# Fitting a nanobody to a hydrophobic patch with an acidic edge

A site that sets hydrophobic side chains beside carboxylates makes two demands on a binder. It must cover the nonpolar surface, and it must offer polar partners to any charges it shields from water. The target here, a DUF3846 domain-containing protein from Priestia aryabhattai, poses this problem with an acidic helix lying next to nonpolar strand and loop residues.

Target sequence: MLKVIIVEPNEMPYVREIGDGLYCMRKIVGGYIECVNLGIGLTLVCNEEGKLNGLPPNRIVGGDVIAGTFFLTKREANTGDFVDLSELEIEMLMNDFCEFVIGR

Starting nanobody (VHH): QVQLVESGGGLVQPGGSLRLSCAASGFTLSSFQMYWVRQAPGKGPEWLSHMNKDGSSTKYTDSVKGRFTISRDNAKNTLYLQMNSLKPDDTAVYYCVARGNISTLIQYWGQGTQVTVSS

Predicted starting complex, target first:
Amino acid sequence: MLKVIIVEPNEMPYVREIGDGLYCMRKIVGGYIECVNLGIGLTLVCNEEGKLNGLPPNRIVGGDVIAGTFFLTKREANTGDFVDLSELEIEMLMNDFCEFVIGR
Amino acid sequence: QVQLVESGGGLVQPGGSLRLSCAASGFTLSSFQMYWVRQAPGKGPEWLSHMNKDGSSTKYTDSVKGRFTISRDNAKNTLYLQMNSLKPDDTAVYYCVARGNISTLIQYWGQGTQVTVSS
């Protein structure tokens, strides 16, 4: 199981444990995944074709619109494996994503 | 224009203390989320501590909780990390980091200061 932060369009972020396989990740984002680096292993995982598939706009990150539900996780520096967020990393990312930037 | 400069690192014996300083110029500390990060030899960087914009909330990673204290002096525009009960595992380069709004992904980093904990 992997402790992540789920960010749904127009919703406050929330912590959840998910299956740590690619299948579970694809189910959450609704398609094939794209990873966006947020610094020091912190990673945003979203639908790579979210805008093309008409998913609702969610947040602006790094000047780009992220469409659909995404989740926040961490990748280990040496292996690239998905690992649990620490309590500090959770607080940090919750602060980053607690605002609703884009409505429907 | 924006600059973060860390100082106060050095060699210290296990159980010792150090106080790191991070002097900011080109911006006001209270405009950013402020962090301390360290990178030990051969390891990935690690977020250690956070202070929110108004200084009302501080948080720490488990490995330093109770030993390290983040603070700031707004008049000097300087962030601090008080490190007590130092262990060899605390040996690393320590960085001060300012993070802006996630919509831009702006992050400012200092050059780092070396802390070595050794007998």

Residues are numbered sequentially along each chain, without an antibody numbering scheme. All structures and binding effects come from a model that predicts and rates interfaces, and none is measured.

At the start, the binder's framework residues Val37, Pro45, Trp47 and Trp109 gather around target Ile40. Its CDR1 and CDR2 loops face the helix, while CDR3 reaches both the helix and the backbone of target Gly62 and Gly63. Each candidate is made from the parent sequence, meaning the best design so far, and is compared with it. Replacements are always in the binder.

## 1. Tyr35→Asn and Ile102→Asn

Tyr35 in CDR1 rests on target Met92. Ile102 in CDR3 lies against target Asp96 and Phe97 and shares a backbone hydrogen bond with target Gly62.

Making both asparagine gives a predicted loss, so the parent stays. Asn35 only grazes the methionine, Asn102 has no stable contact, and neighboring binder Ser103 loses target Ile60 and Gly62. Small polar amides probably cover this surface poorly, though their separate effects are unknown.

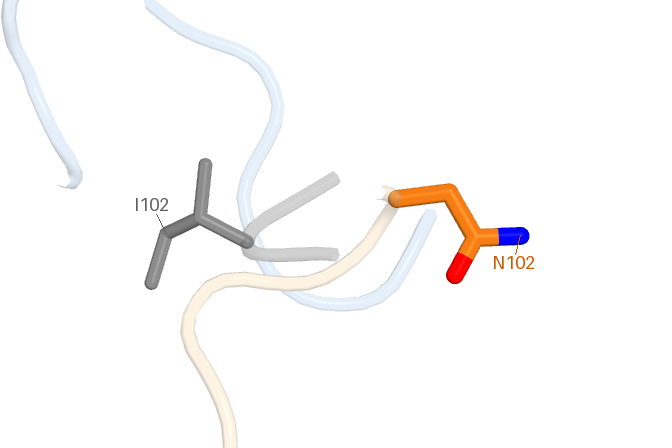
Ile102→Asn is shown with the old binder laid onto the new pose, old side chain gray and new orange, with no target residue (blue in close-ups) near enough to draw. Dashes in these pictures mark polar contacts in a single prediction; the text follows the consensus of the predictions, so the two can differ.

## 2. Gln33→Leu and Tyr35→Trp

Both positions are in CDR1, where Gln33 brushes target Asn95 and Tyr35 contacts target Met92.

This candidate ranks lower and is dropped. Trp35 keeps the methionine and adds target Leu88, while Leu33 finds no lasting partner. Extra nonpolar contact is apparently not enough, and the cost could lie in the bulkier ring or the lost amide.

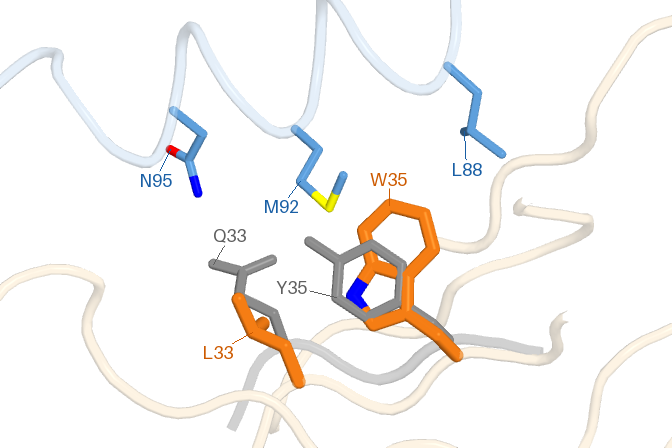
Tyr35→Trp and Gln33→Leu appear with target Leu88, Met92 and Asn95.

## 3. Arg99→Met and Ile102→Asn

Arg99 in CDR3 touches target Met92 and forms a salt bridge, a close pairing of opposite charges, with target Asp96. Ile102 meets target Gly62, Asp96 and Phe97.

Predicted binding is far weaker, and the parent is retained. The model cannot place this binder reliably, so its contacts cannot be read. Removing a charge and a hydrophobic side chain together may leave CDR3 poorly anchored.

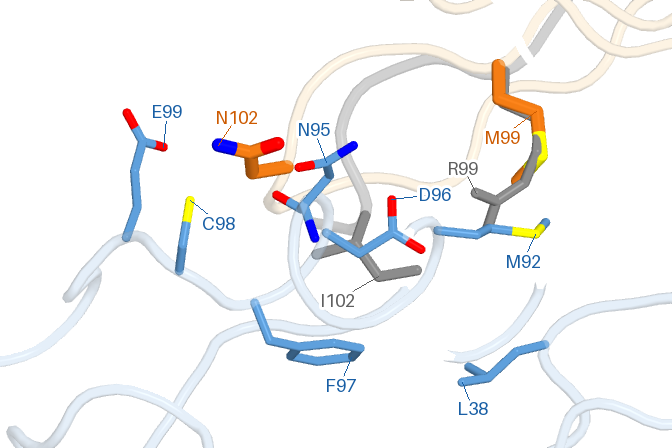
Ile102→Asn and Arg99→Met are laid onto the earlier pose, near target Met92, Asp96 and Phe97.

## 4. Arg99→Lys and Ile102→Leu

The same positions receive close chemical relatives, keeping a positive charge where Arg99 meets target Asp96 and a hydrocarbon where Ile102 meets target Phe97.

The pair comes out far behind in the prediction and is discarded. Again no trustworthy arrangement emerges. Lysine lacks arginine's flat guanidinium group, and leucine branches farther from the backbone than isoleucine, so exact shape may matter at one or both positions.

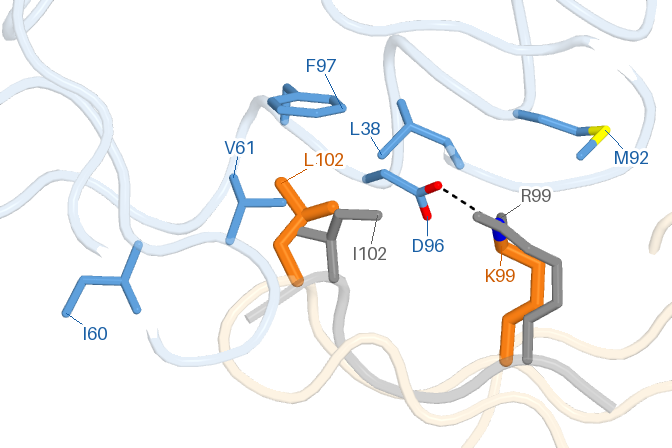
Ile102→Leu and Arg99→Lys are drawn with target residues including Ile60, Met92, Asp96 and Phe97.

## 5. Tyr35→Arg

This single replacement exchanges the CDR1 ring lying on target Met92 for a long, positively charged side chain.

The result is a predicted gain, and the candidate becomes the parent sequence. Arg35 still lies along target Met92, but also hydrogen-bonds to its backbone and forms a salt bridge with target Asp96. Binder Gln33 and His50 gain contacts on the helix, while binder Arg99 leaves the methionine and Gln107 loses its bond to target Leu38. Arginine probably fits because its hydrocarbon stem covers nonpolar surface while its tip satisfies nearby oxygens.

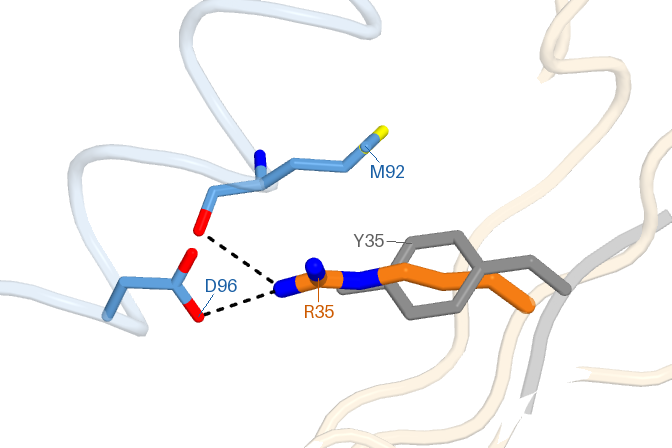
Tyr35→Arg is shown beside target Met92 and Asp96.

## 6. Ser57→Pro and Arg99→Lys

In the new parent, Ser57 of CDR2 hydrogen-bonds to target Glu91, and Arg99 pairs with target Asp96.

The combination is computed to be strongly unfavorable and is not kept. Pro57 and Lys99 each retain only a glancing contact with the former partner. Proline has no hydrogen bond donor, and the shorter lysine does not reproduce the salt bridge, so either change could contribute.

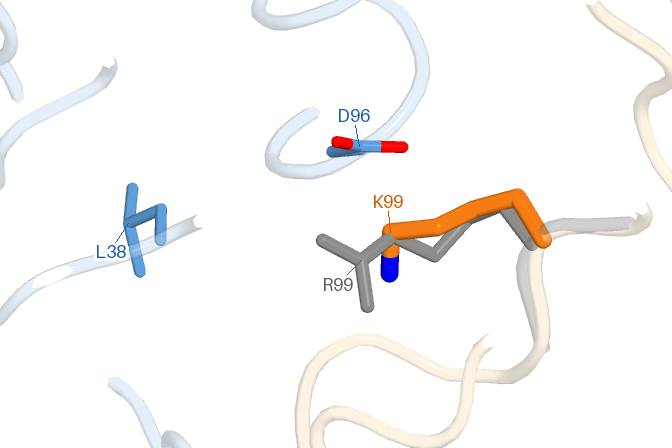
Arg99→Lys appears with target Leu38 and Asp96.

## 7. Ser103→Arg

Ser103 in CDR3 sits against target Ile60, and its backbone bonds to the backbone of target Gly62 and Gly63.

Predicted binding is essentially unchanged, so serine stays. Arg103 preserves these contacts and adds a hydrogen bond to the backbone of target Gly103. That partner is near the chain's end, where mobility may make an extra bond worth little.

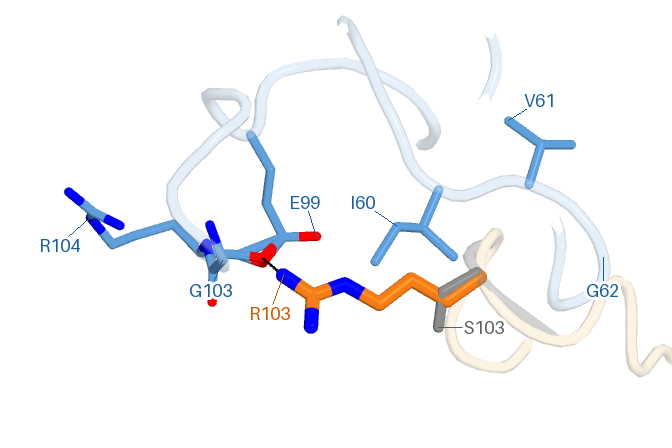
Ser103→Arg is drawn among target residues including Ile60, Gly62 and Gly103.

## 8. Phe32→Tyr and Arg35→Tyr

Phe32 in CDR1 has no consistent target contact. Arg35, returned here to its starting identity, engages target Met92 and Asp96.

A large predicted loss follows, leaving the parent in place. Tyr32 makes no stable contact, and Tyr35 touches the methionine without the hydrogen bond or salt bridge. Binder Gln33 and His50 also lose helix contacts. This reverses the pattern of candidate 5, making position 35 the likelier cause.

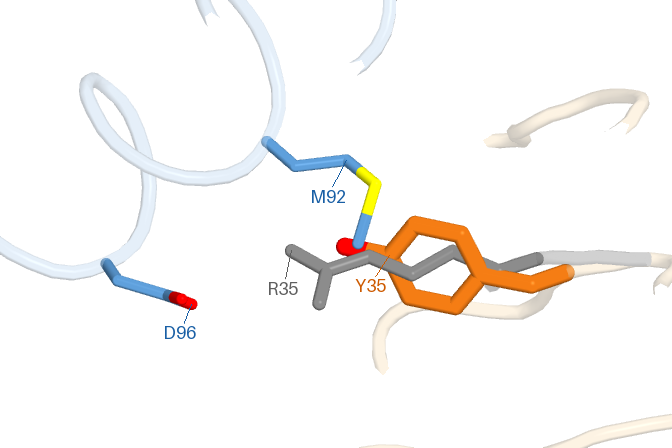
Arg35→Tyr is shown with target Met92 and Asp96.

## 9. Gln33→His and Asn101→Tyr

Gln33 now lies against target Asn95 and hydrogen-bonds to target Asp96. Asn101 in CDR3 has no regular partner on the target.

This candidate ranks higher, and both replacements are carried forward. His33 stays on target Asn95 and bonds to its backbone, Tyr101 just reaches target Glu99, and binder Ile102 slips off target Asp96. The histidine ring may present a polar group in a useful orientation, but its effect cannot be separated from the tyrosine's.

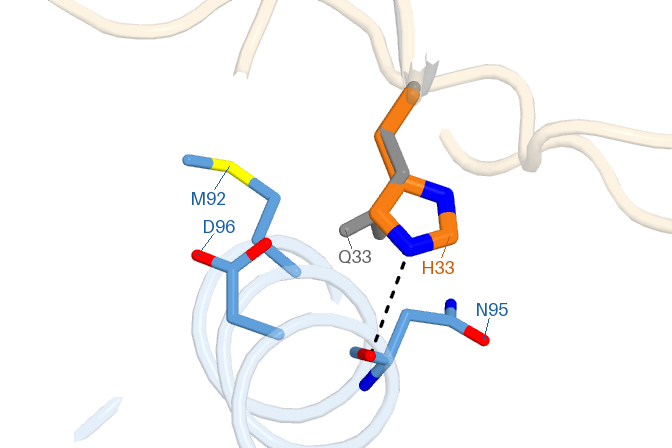
Gln33→His appears beside target Met92, Asn95 and Asp96.

## 10. Phe32→Tyr

Phe32, which has no lasting target contact, now gains a hydroxyl with no accompanying replacement.

The candidate ranks level with the parent, which is retained. Tyr32 does not engage the target either, supporting the inference that candidate 8 suffers mainly from losing Arg35.

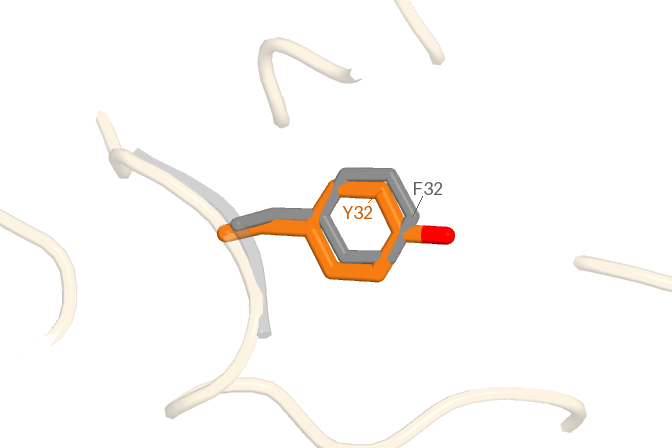
Phe32→Tyr is shown with no target residue close enough to draw.

## 11. Ile106→Val

Ile106 in CDR3 makes no persistent contact with the target, and valine shortens it by one carbon.

The prediction hardly moves, and isoleucine stays. Val106 likewise has no partner, so the trimming probably goes unnoticed at the interface.

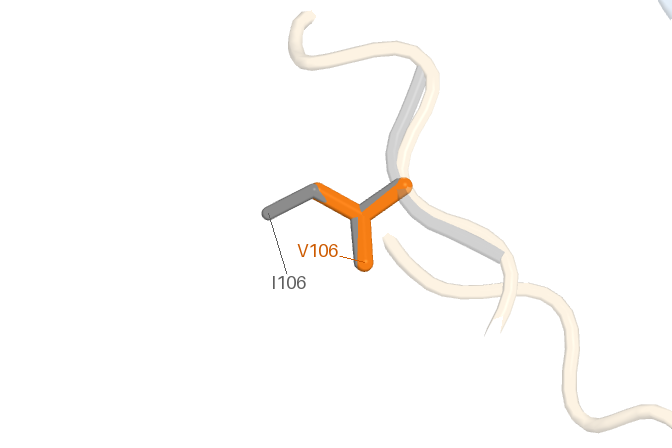
Ile106→Val appears without target residues, since none lies within drawing range.

## 12. Arg99→Tyr

Arg99 lies against target Asp96 and pairs with its charge. Tyrosine offers a large but neutral side chain.

Predicted binding is weaker, so arginine remains. Tyr99 touches the aspartate without a salt bridge, and new contacts from binder Ile102 and Leu105 do not compensate. A guanidinium group probably suits this acidic neighborhood better than a phenol ring.

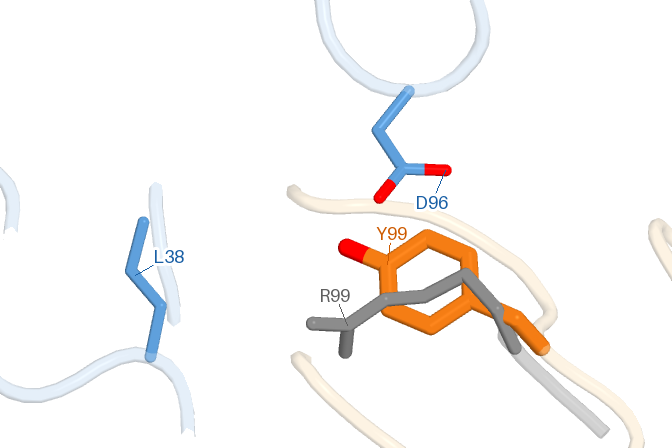
Arg99→Tyr is drawn with target Leu38 and Asp96.

## 13. Lys59→Arg

Lys59 in CDR2 leans on target Leu88 and Glu91.

The exchange is computed to be about neutral and is not adopted. Binder Arg59 touches the same two residues, suggesting that either long, positive side chain serves here.

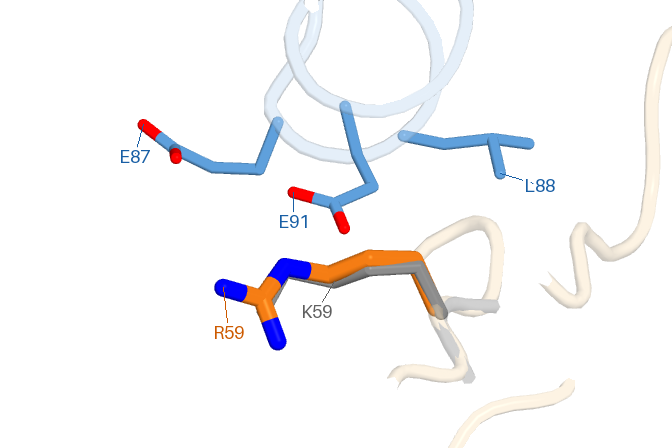
Lys59→Arg is shown near target Glu87, Leu88 and Glu91.

## 14. Arg35→Asn and His50→Lys

Arg35 holds target Met92 and Asp96. His50 in CDR2 contacts target Met92 and Asn95, hydrogen-bonding to the latter.

The candidate ranks far lower and is set aside. Its placement is too uncertain for contacts to explain the result. A positive charge at position 50 apparently cannot make up for what the two original side chains provide.

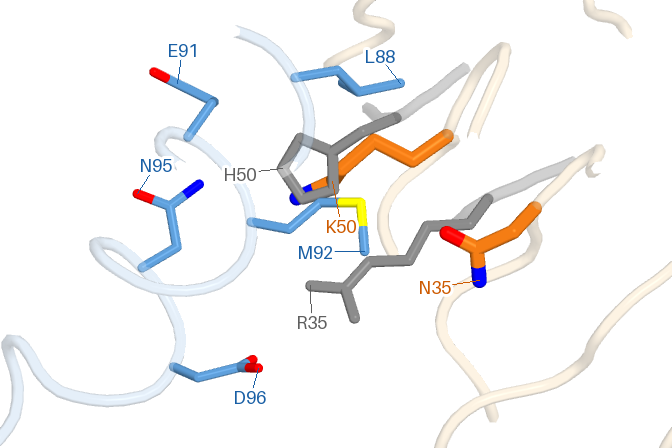
His50→Lys and Arg35→Asn appear with target residues including Met92, Asn95 and Asp96.

## 15. His33→Gln and His50→Phe

Both histidines touch target Asn95 and hydrogen-bond to it, with His33 bonding to its backbone.

This pair comes out behind in the prediction, and the histidines stay. Gln33 bonds to target Asp96 instead, while Phe50 covers target Glu91, Met92 and Asn95 without a hydrogen bond. Binder Arg35 also loses its bond to the target backbone. The helix seems to favor the parent's polar network, though neither replacement is isolated.

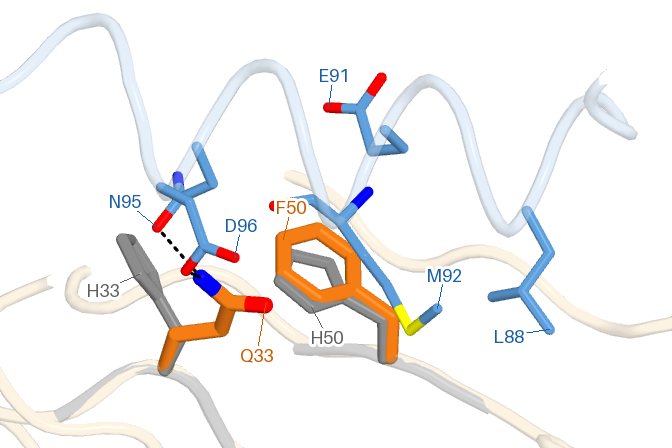
His50→Phe and His33→Gln are shown with target Leu88, Glu91, Met92, Asn95 and Asp96.

## 16. Lys53→Arg and Leu105→Ser

Lys53 in CDR2 only skims target Glu99. Leu105 in CDR3 rests on target Val61 and Gly62.

Predicted binding is stronger, and both replacements enter the parent sequence. Arg53 forms a salt bridge with target Glu99, which also gains a hydrogen bond from binder His33. Ser105 keeps just a trace of contact with target Gly62. At target Asp96, binder Ile102 regains contact while Arg99 loses its salt bridge. The new bonds to the glutamate plausibly outweigh these losses, although serine may contribute by letting CDR3 settle differently.

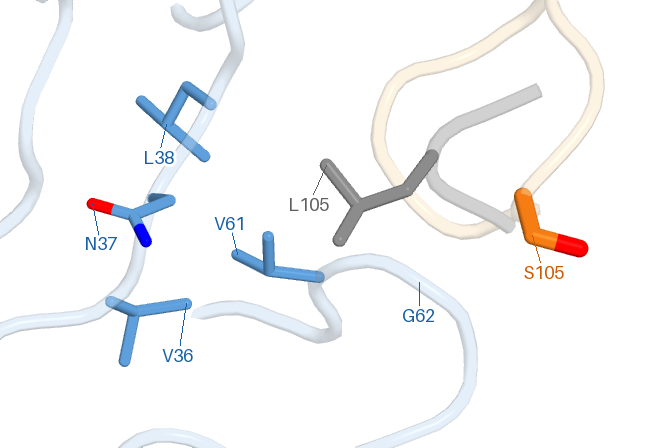
Leu105→Ser is drawn with target residues including Leu38, Val61 and Gly62.

## 17. His33→Gln and Ser103→Pro

His33 now bonds to both target Asn95 and Glu99. Ser103 touches target Ile60 and shares a backbone hydrogen bond with target Gly63.

The predicted loss is large, and the parent stands. Gln33 merely touches target Asn95. Pro103 contacts target Phe97, while binder Ile102 loses both that ring and its backbone bond to target Gly62. Binder Arg99 recovers its salt bridge, to no avail. Proline lacks a backbone NH and restricts loop shape, so it may disrupt the backbone pairing, while the lost histidine bonds may add to the cost.

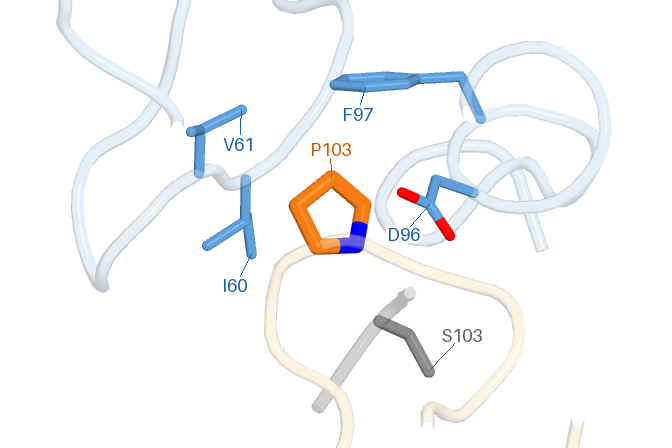
Ser103→Pro is shown with the old binder laid onto the new pose, beside target Ile60, Val61, Asp96 and Phe97.

## 18. Ser103→Lys

The same serine, in contact with target Ile60 and Gly63, becomes a long, charged residue.

Predicted binding is about the same, and the parent is kept. Lys103 touches target Ile60 and Phe100 and makes backbone bonds to target Gly62 and Gly63. As with arginine, the main chain seems to matter more here than the side chain.

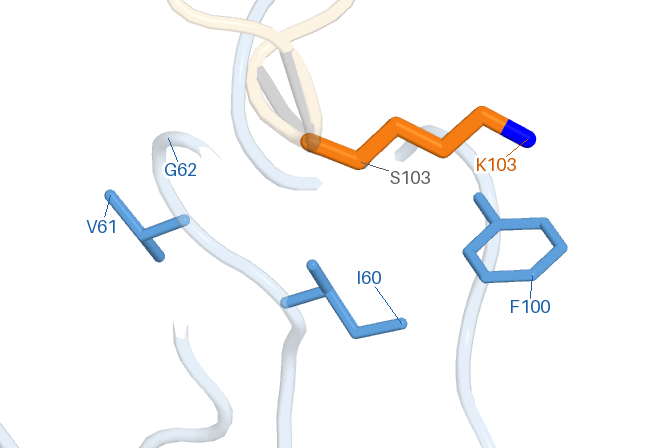
Ser103→Lys appears with target Ile60, Val61, Gly62 and Phe100.

## What the predictions favor at this site

The best design is candidate 16, which ranks far higher than the start and has a confidently predicted interface. It carries Gln33→His, Tyr35→Arg, Lys53→Arg, Asn101→Tyr and Leu105→Ser.

Final sequence: QVQLVESGGGLVQPGGSLRLSCAASGFTLSSFHMRWVRQAPGKGPEWLSHMNRDGSSTKYTDSVKGRFTISRDNAKNTLYLQMNSLKPDDTAVYYCVARGYISTSIQYWGQGTQVTVSS

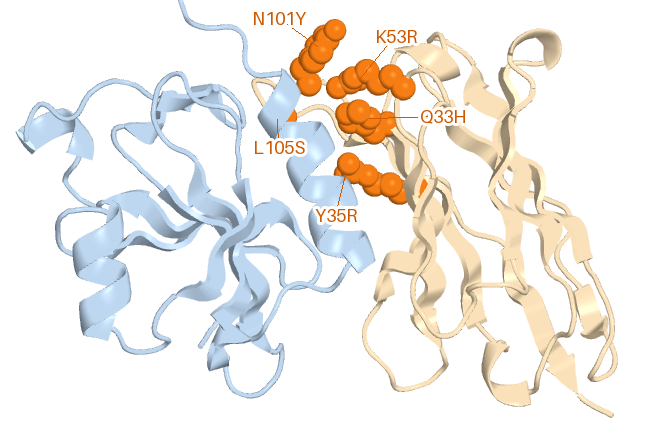
The final complex shows the target in pale blue and the binder in pale orange, with side chains that differ from the start as orange spheres.

Along the acidic helix, the predictions favor side chains that combine surface coverage with polar bonds. The clearest case is binder Arg35, which spans target Met92 and Asp96. Binder His33 and His50 bond to target Asn95, and binder Arg53 and Ser57 meet target Glu99 and Glu91, respectively, though evidence for these four comes only from paired replacements. Arginine remains preferred at binder position 99, even though its salt bridge does not persist.

Away from the helix, the modelled interface keeps nonpolar binder Val37, Pro45 and Trp47 around target Ile40, an arrangement no candidate tests. In CDR3 it favors hydrophobic Ile102 and a backbone at positions 102 and 103 that can pair with the target's glycine loop. Conservative changes at binder positions 32, 59 and 106, or long basic residues at 103, make little predicted difference.

The changes to avoid, judging mostly from pairs, are removing Arg35 or Arg99, replacing Ile102 or the two histidines, and putting proline at 57 or 103. Above all, the predictions favor keeping the nonpolar patch covered while giving the helix's oxygens well-placed hydrogen bond donors and positive charges.